The target is a rhodanese domain-containing protein.

Target sequence: MPQTITKGYKALLAEAEAVVETLSVDQAQALLGRDDVVFVDLRDPRELEREGRMPEAFHCPRGMLEFWIDPESPYAKPVFQQDKRFVFFCAGGWRSALAAKAAQEMGLKPVAHMAGGFGAWKKAGAPFDAAEPRDPASKATA

Starting nanobody, numbered sequentially along the chain: DVQLQASGGGSVQAGGSLRLSCVASQNIDSFSSIGWYRQVPGSQRERVALIIKDRIYYAGSVEGRFTISRDNAKNSIYLQMNNLKPEDSAVYYCRAARRREYWGQGTQVTVSS

Backbone model:
Amino acid sequence: MPQTITKGYKALLAEAEAVVETLSVDQAQALLGRDDVVFVDLRDPRELEREGRMPEAFHCPRGMLEFWIDPESPYAKPVFQQDKRFVFFCAGGWRSALAAKAAQEMGLKPVAHMAGGFGAWKKAGAPFDAAEPRDPASKATA
Amino acid sequence: DVQLQASGGGSVQAGGSLRLSCVASQNIDSFSSIGWYRQVPGSQRERVALIIKDRIYYAGSVEGRFTISRDNAKNSIYLQMNNLKPEDSAVYYCRAARRREYWGQGTQVTVSS
Repeated sequence: MPQTITKGYKALLAEAEAVVETLSVDQAQALLGRDDVVFVDLRDPRELEREGRMPEAFHCPRGMLEFWIDPESPYAKPVFQQDKRFVFFCAGGWRSALAAKAAQEMGLKPVAHMAGGFGAWKKAGAPFDAAEPRDPASKATA
Repeated sequence: DVQLQASGGGSVQAGGSLRLSCVASQNIDSFSSIGWYRQVPGSQRERVALIIKDRIYYAGSVEGRFTISRDNAKNSIYLQMNNLKPEDSAVYYCRAARRREYWGQGTQVTVSS
């Protein structure tokens, strides 16, 4: 028999949402362009290539996050060694809720996550950099 | 503290043009985001045009008709508005942001049909 999962993803999301600051897209848009705020894009690289990017967001795939935050890690990134507010997002808000909780537990503060993720960002008409169309002929001439 | 002074609004007939100006009390090079927003009574402020670093973003409703620009020597931000429509009537606000955001006082644009 496969292992019994006794705590599902809905329970984990509920726990994260209970302790993490959550911003709406409107609240997050108001922070765009501030130099004391770092937007962190937790999506997979293929999602950025397909769906586009938020202006000036730092890309940190969810799987690397803890190792990029911790200054004792050989993979530490200077962006996380700043006295700034971090706003995490992903495609829909699930990964970013869980990630923000994990980052808070490591001591990365203040951190928030954006509800609805990049999907809601685009639906709201917020500014973004469109994905470049993939065209093998066009890419070959570059 | 940073102060922004918006001007250049007025009344114009549909199809006309206006140029809005916003003068900052400090060097606008220090801001990572500068732009123009507009608001009609009873609605939320909406983005019209935004410069983030060296990238420019327009609302779809104004793309191709409006042009945002800056003159760092004059600490000024401009919005050239061409082919104006009655739907463009609003109070226009300039915004600059770095560690916090700053707003101009607004300038009224009225486009008559």

All structures and outcomes here are computational predictions, and none has been checked by experiment.

## Variant 1: L50D, R55S

Both substitutions lie in the binder's CDR2, where L50 grazes target L32 and P127, and R55 forms a salt bridge with target D129. The variant is far inferior to the starting design by the score. It has no reliable pose from which to read new contacts. A carboxylate beside nonpolar residues and the loss of a charge pair are both plausible causes.

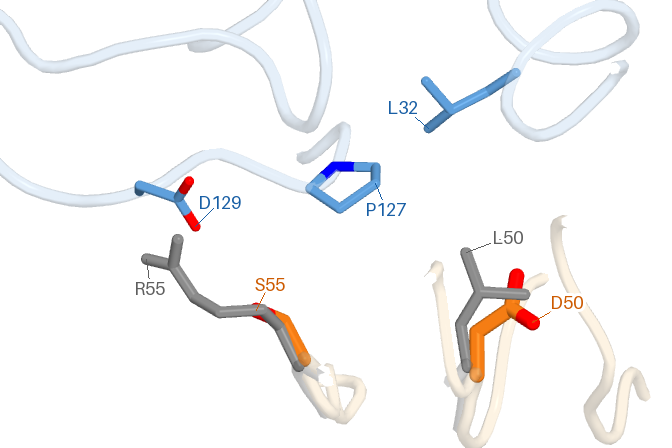
L50D and R55S are overlaid on the earlier pose, with old side chains in gray, new ones in orange and target L32, P127 and D129 in blue. Here and below, any dashes link polar atoms that lie close in one sampled model; a bond that most other predictions lack is treated as absent in the text.

## Variant 2: S32R, I34V

In CDR1, S32 rests against target G33 and hydrogen-bonds to its backbone, while I34 makes no persistent target contact. The pair of substitutions is predicted to stabilize the complex, and both are carried forward. R32 lies against target G33 and D35 and forms a salt bridge with E56, while V34 stays out of the interface. The longer reach toward acidic residues may help, although neither substitution is tested alone.

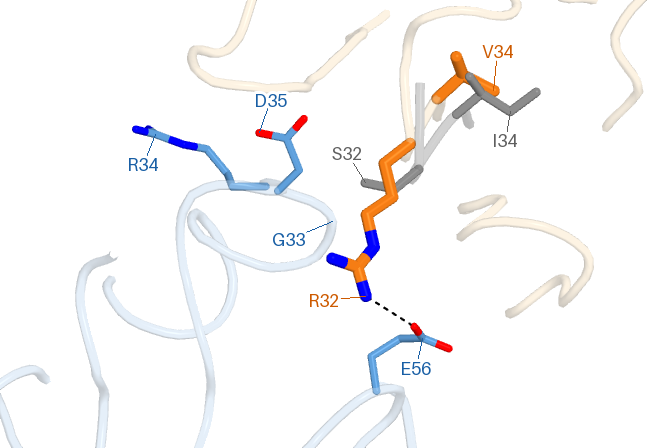
S32R and I34V are shown with target G33, R34, D35 and E56.

## Variant 3: K53L, R99Q

K53 in CDR2 forms a salt bridge with target E56, and R99 in CDR3 makes backbone hydrogen bonds with target R34 and D35. This variant underperforms the best design so far in silico. L53 still touches E56 but cannot pair with its charge, and Q99 keeps only the bond to R34. Removing two positive charges near acidic target residues probably contributes.

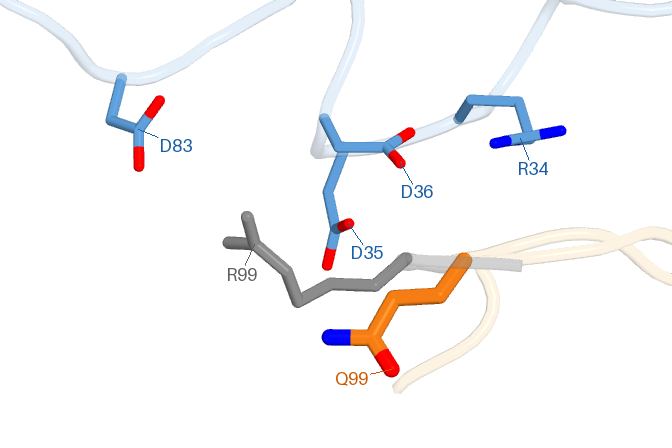
R99Q is shown with target R34, D35, D36 and D83.

## Variant 4: I52Q, Y57W

In CDR2, I52 sits against target P55 and E56. Y57 lies across target P55, P127, F128 and D129, and hydrogen-bonds to D129. Replacing both is predicted to destabilize the complex severely, and the binder cannot be placed with confidence. Glutamine may be too polar for its packing site, or tryptophan may be unable to reproduce the tyrosine's fit and hydrogen bond.

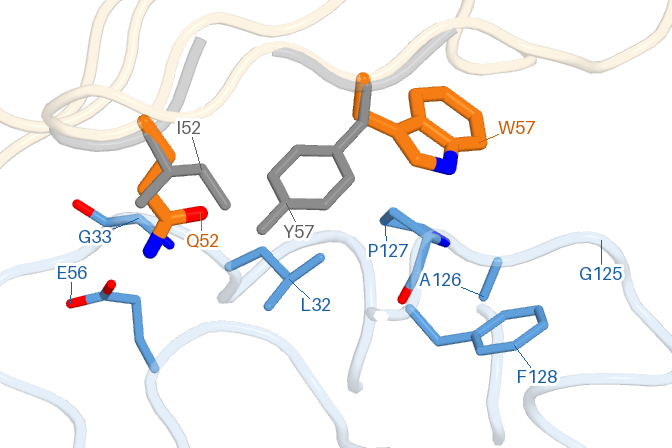
I52Q and Y57W are overlaid on the earlier pose near target L32, E56, P127 and F128.

## Variant 5: Y57N

Here only binder Y57 changes, the residue that spans target P55, P127 and F128 and bonds to D129. By the score, the result is far inferior to the best design so far. No dependable pose emerges, but the loss can be assigned to this position. Asparagine can form hydrogen bonds, yet it probably lacks the reach and the broad ring needed to cover the prolines while engaging D129.

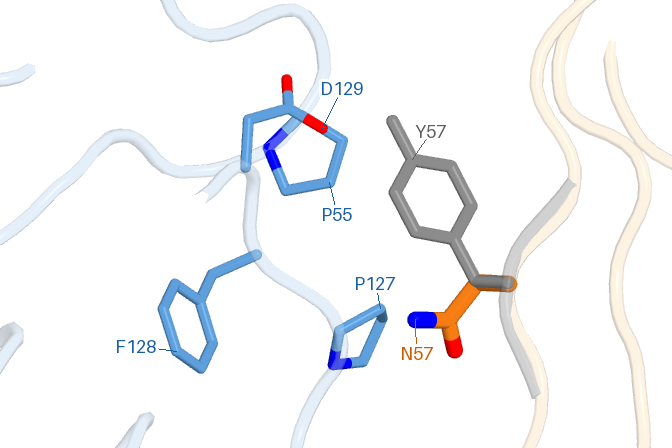
Y57N is overlaid on the earlier pose beside target P55, P127, F128 and D129.

## Variant 6: Y57K, E101L

Lysine replaces binder Y57 at the same proline-containing patch, and leucine replaces E101, a CDR3 residue in marginal contact with target A30. In silico, the variant underperforms by a wide margin, and its placement is uncertain. Lysine could in principle pair with target D129, but a flexible chain is probably a poor substitute for the ring. Any effect of E101L cannot be separated out.

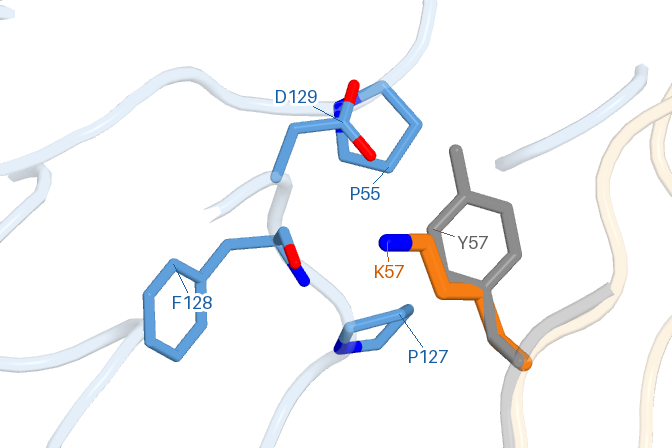
Y57K is superimposed on the earlier pose with target P55, P127, F128 and D129.

## Variant 7: I52L

Binder I52, which contacts target P55 and E56, becomes its isomer leucine. The variant is about level with the best design so far by the score, so I52 stays. L52 keeps both contacts and adds target L32. Elsewhere, binder L50 gains contact with target P127, and binder R32 loses contact with target D35. The site appears to accept either branched hydrophobic shape.

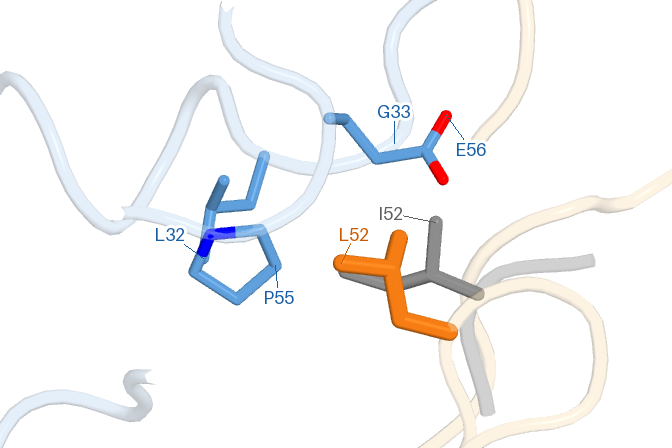
I52L is shown with target L32, G33, P55 and E56.

## Variant 8: I52G, R100N

These substitutions replace binder I52, next to target P55 and E56, and R100 in CDR3, which only brushes target R34. A large destabilization of the complex is predicted, with no trustworthy pose. Glycine removes the packing side chain and may loosen CDR2, though a contribution from R100N cannot be excluded.

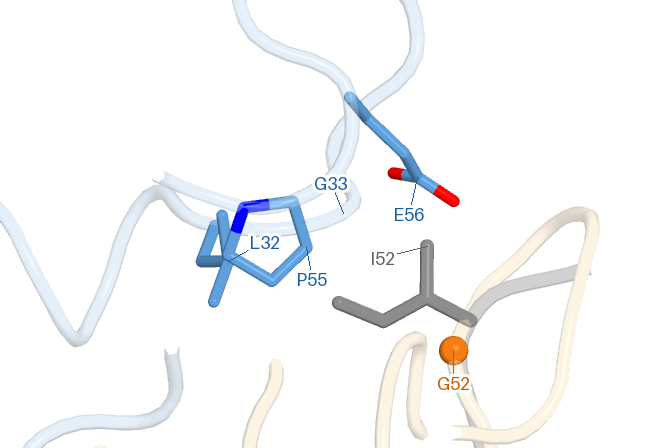
I52G is shown with target L32, G33, P55 and E56.

## Variant 9: E101D

Binder E101, which makes only glancing contact with target A30, is shortened by one methylene group. This variant greatly outperforms the best design so far in silico and takes its place. D101 forms a salt bridge with target R34, and binder S33 gains a hydrogen bond to the backbone of target G33. Since the charge is unchanged, the benefit probably comes from better placement of the carboxylate.

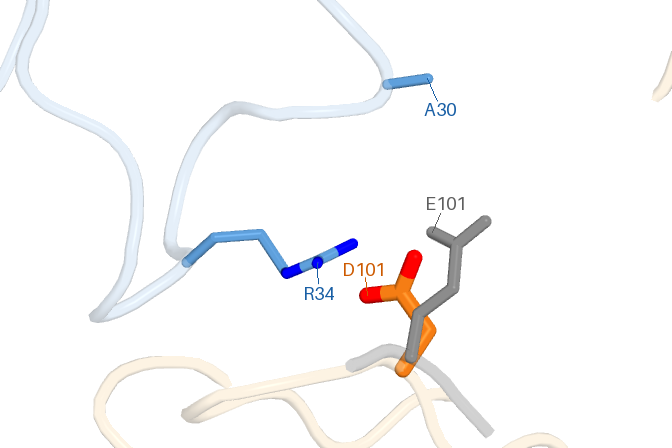
E101D is shown with target A30 and R34.

## Variant 10: R55N, Y57N

Both CDR2 residues engage target D129, R55 through a salt bridge and Y57 through a hydrogen bond, and the tyrosine also covers target P55 and P127. The double asparagine variant proves far inferior by the score, and its binding mode is unresolved. Because Y57N alone was already very damaging, this says little about the separate value of R55.

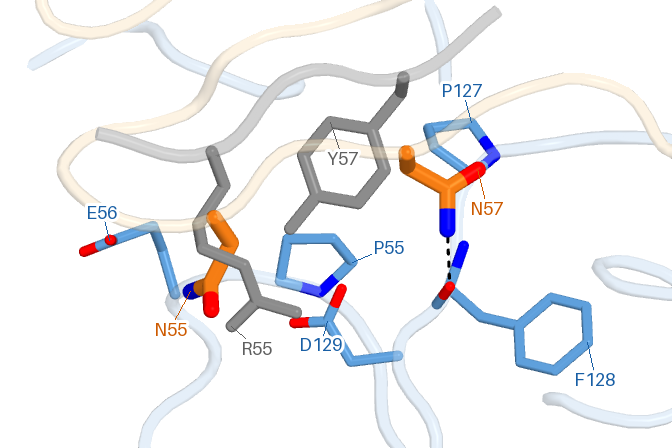
R55N and Y57N are shown with target P55, E56, P127, F128 and D129.

## Variant 11: S33N, R95N

S33 in CDR1 touches target G33 and bonds to its backbone, while R95 in CDR3 bonds to the backbone of target A30 and L32. Together the substitutions are predicted to destabilize the complex greatly. The new contacts cannot be assigned reliably. Asparagine may be too short to replace the arginine, too bulky for the close approach to G33, or both.

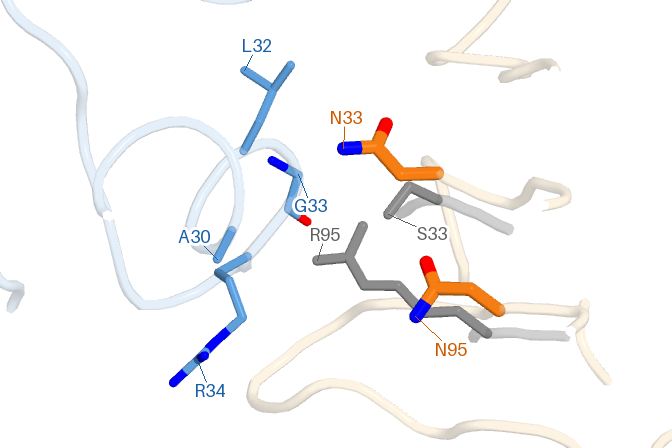
S33N and R95N are shown with target A30, L32, G33 and R34.

## Variant 12: R32K, S33A

Binder R32 now touches target G33 and forms salt bridges with D35 and E56, and binder S33 hydrogen-bonds to the G33 backbone. The variant is superior by the score, and both substitutions join V34 and D101 in the best design so far. K32 lies against G33, D35 and E56 without salt bridges, and A33 touches G33 without the hydrogen bond. The contacts do not explain the gain, but they suggest that those polar bonds are dispensable.

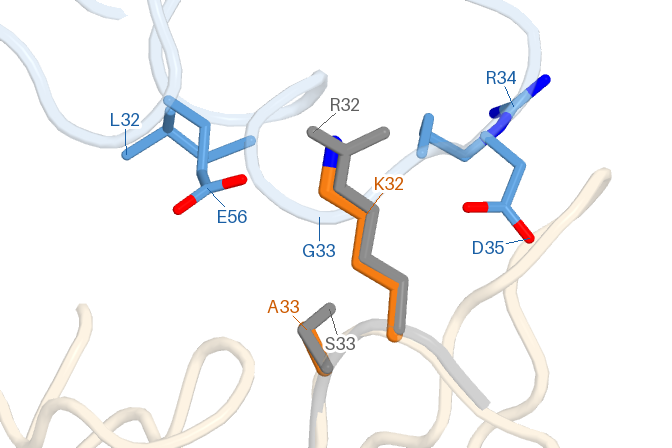
R32K and S33A are shown with target L32, G33, R34, D35 and E56.

## Variant 13: R95P, R99Q

In CDR3, R95 hydrogen-bonds to the backbone of target A30 and L32, and R99 makes a backbone hydrogen bond with target R34. Changing both yields a variant that underperforms heavily in silico. Neither new residue holds a lasting target contact. Binder D101 loses its salt bridge, K32 loses contact with target D35, and R98 trades its backbone bond with D35 for a salt bridge. Added CDR2 contacts with target F128 and D129 do not compensate. Proline may distort the base of CDR3, although R99Q could share responsibility.

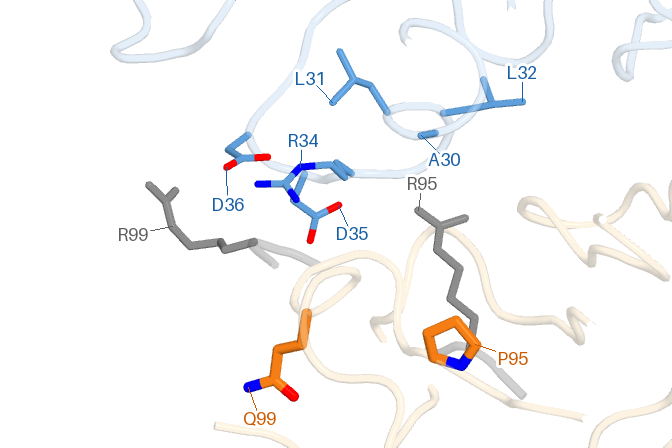
R95P and R99Q are shown with target A30, L32, R34 and D35.

## Variant 14: K32L, Y57I

Aliphatic side chains replace binder K32, beside target G33, D35 and E56, and binder Y57, which contacts target P55, P127 and D129. The predicted effect is a strong destabilization of the complex, and no convincing pose is found. Hydrophobicity alone may be insufficient at position 57, though leucine may also be ill-suited to the acidic surroundings of position 32.

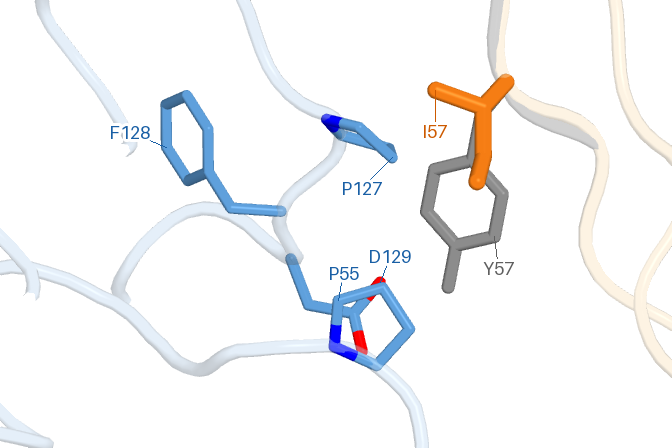
Y57I is overlaid on the earlier pose near target P55, P127, F128 and D129.

## Variant 15: K32S, V34T

Binder K32, in contact with target G33, D35 and E56, reverts to serine, and V34, which has no regular target partner, becomes threonine. Performance in silico is essentially unchanged, and neither substitution is kept. S32 hydrogen-bonds to target D35, while T34 remains outside the interface. A positive charge at position 32 therefore seems unnecessary in this background.

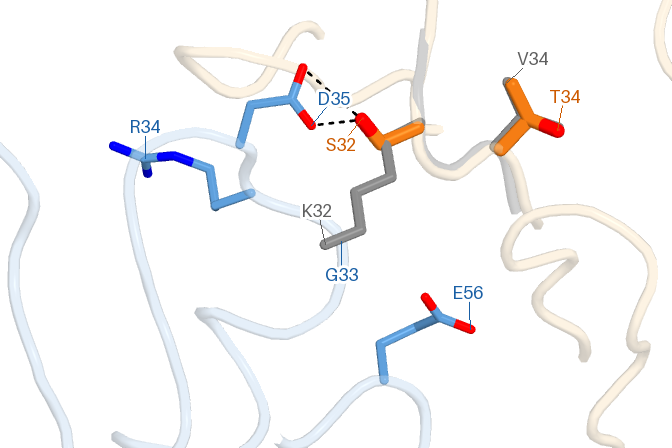
K32S and V34T are shown with target G33, R34, D35 and E56.

## Overall design and target preferences

The best design overall is variant 12, which differs from the start by S32K, S33A, I34V and E101D. It is far superior to the starting design by the score, and its interface is predicted with confidence.

Final sequence: DVQLQASGGGSVQAGGSLRLSCVASQNIDSFKAVGWYRQVPGSQRERVALIIKDRIYYAGSVEGRFTISRDNAKNSIYLQMNNLKPEDSAVYYCRAARRRDYWGQGTQVTVSS

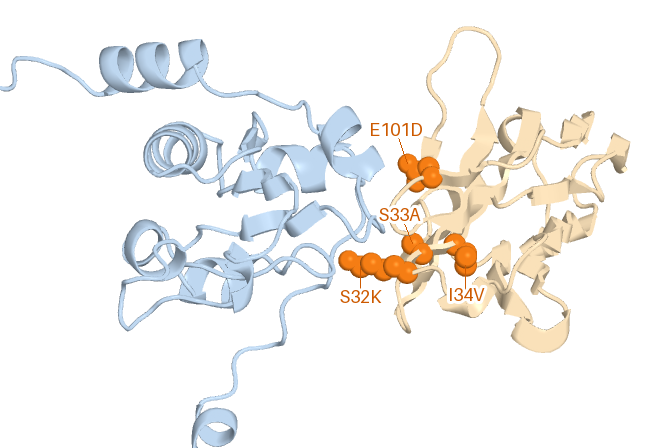
The final complex is shown with the target in pale blue, the binder in pale orange and side chains that differ from the start as orange spheres.

In CDR2, the predictions favor tyrosine at binder position 57, covering target P55 and P127 and bonding to D129. Position 52 suits isoleucine or leucine, while basic K53 and R55 complement target E56 and D129. Framework R47, which is never varied, adds contacts with target G125 and P127.

In CDR3, the predictions favor aspartate over glutamate at 101, opposite target R34, the clearest gain from a single substitution. They also favor keeping R95, which reaches the backbone of target A30 and L32, and the backbone bonds of R98 and R99 with target D35 and R34. CDR1 appears more tolerant, accepting lysine, arginine or serine at 32 and a small alanine or serine at 33.

The firmest warning is against replacing Y57, since every variant lacking it fares far worse in silico. Evidence from paired substitutions also argues, less certainly, against aspartate at 50, glycine or glutamine at 52, and removal of the basic side chains at 53, 55, 95 and 99.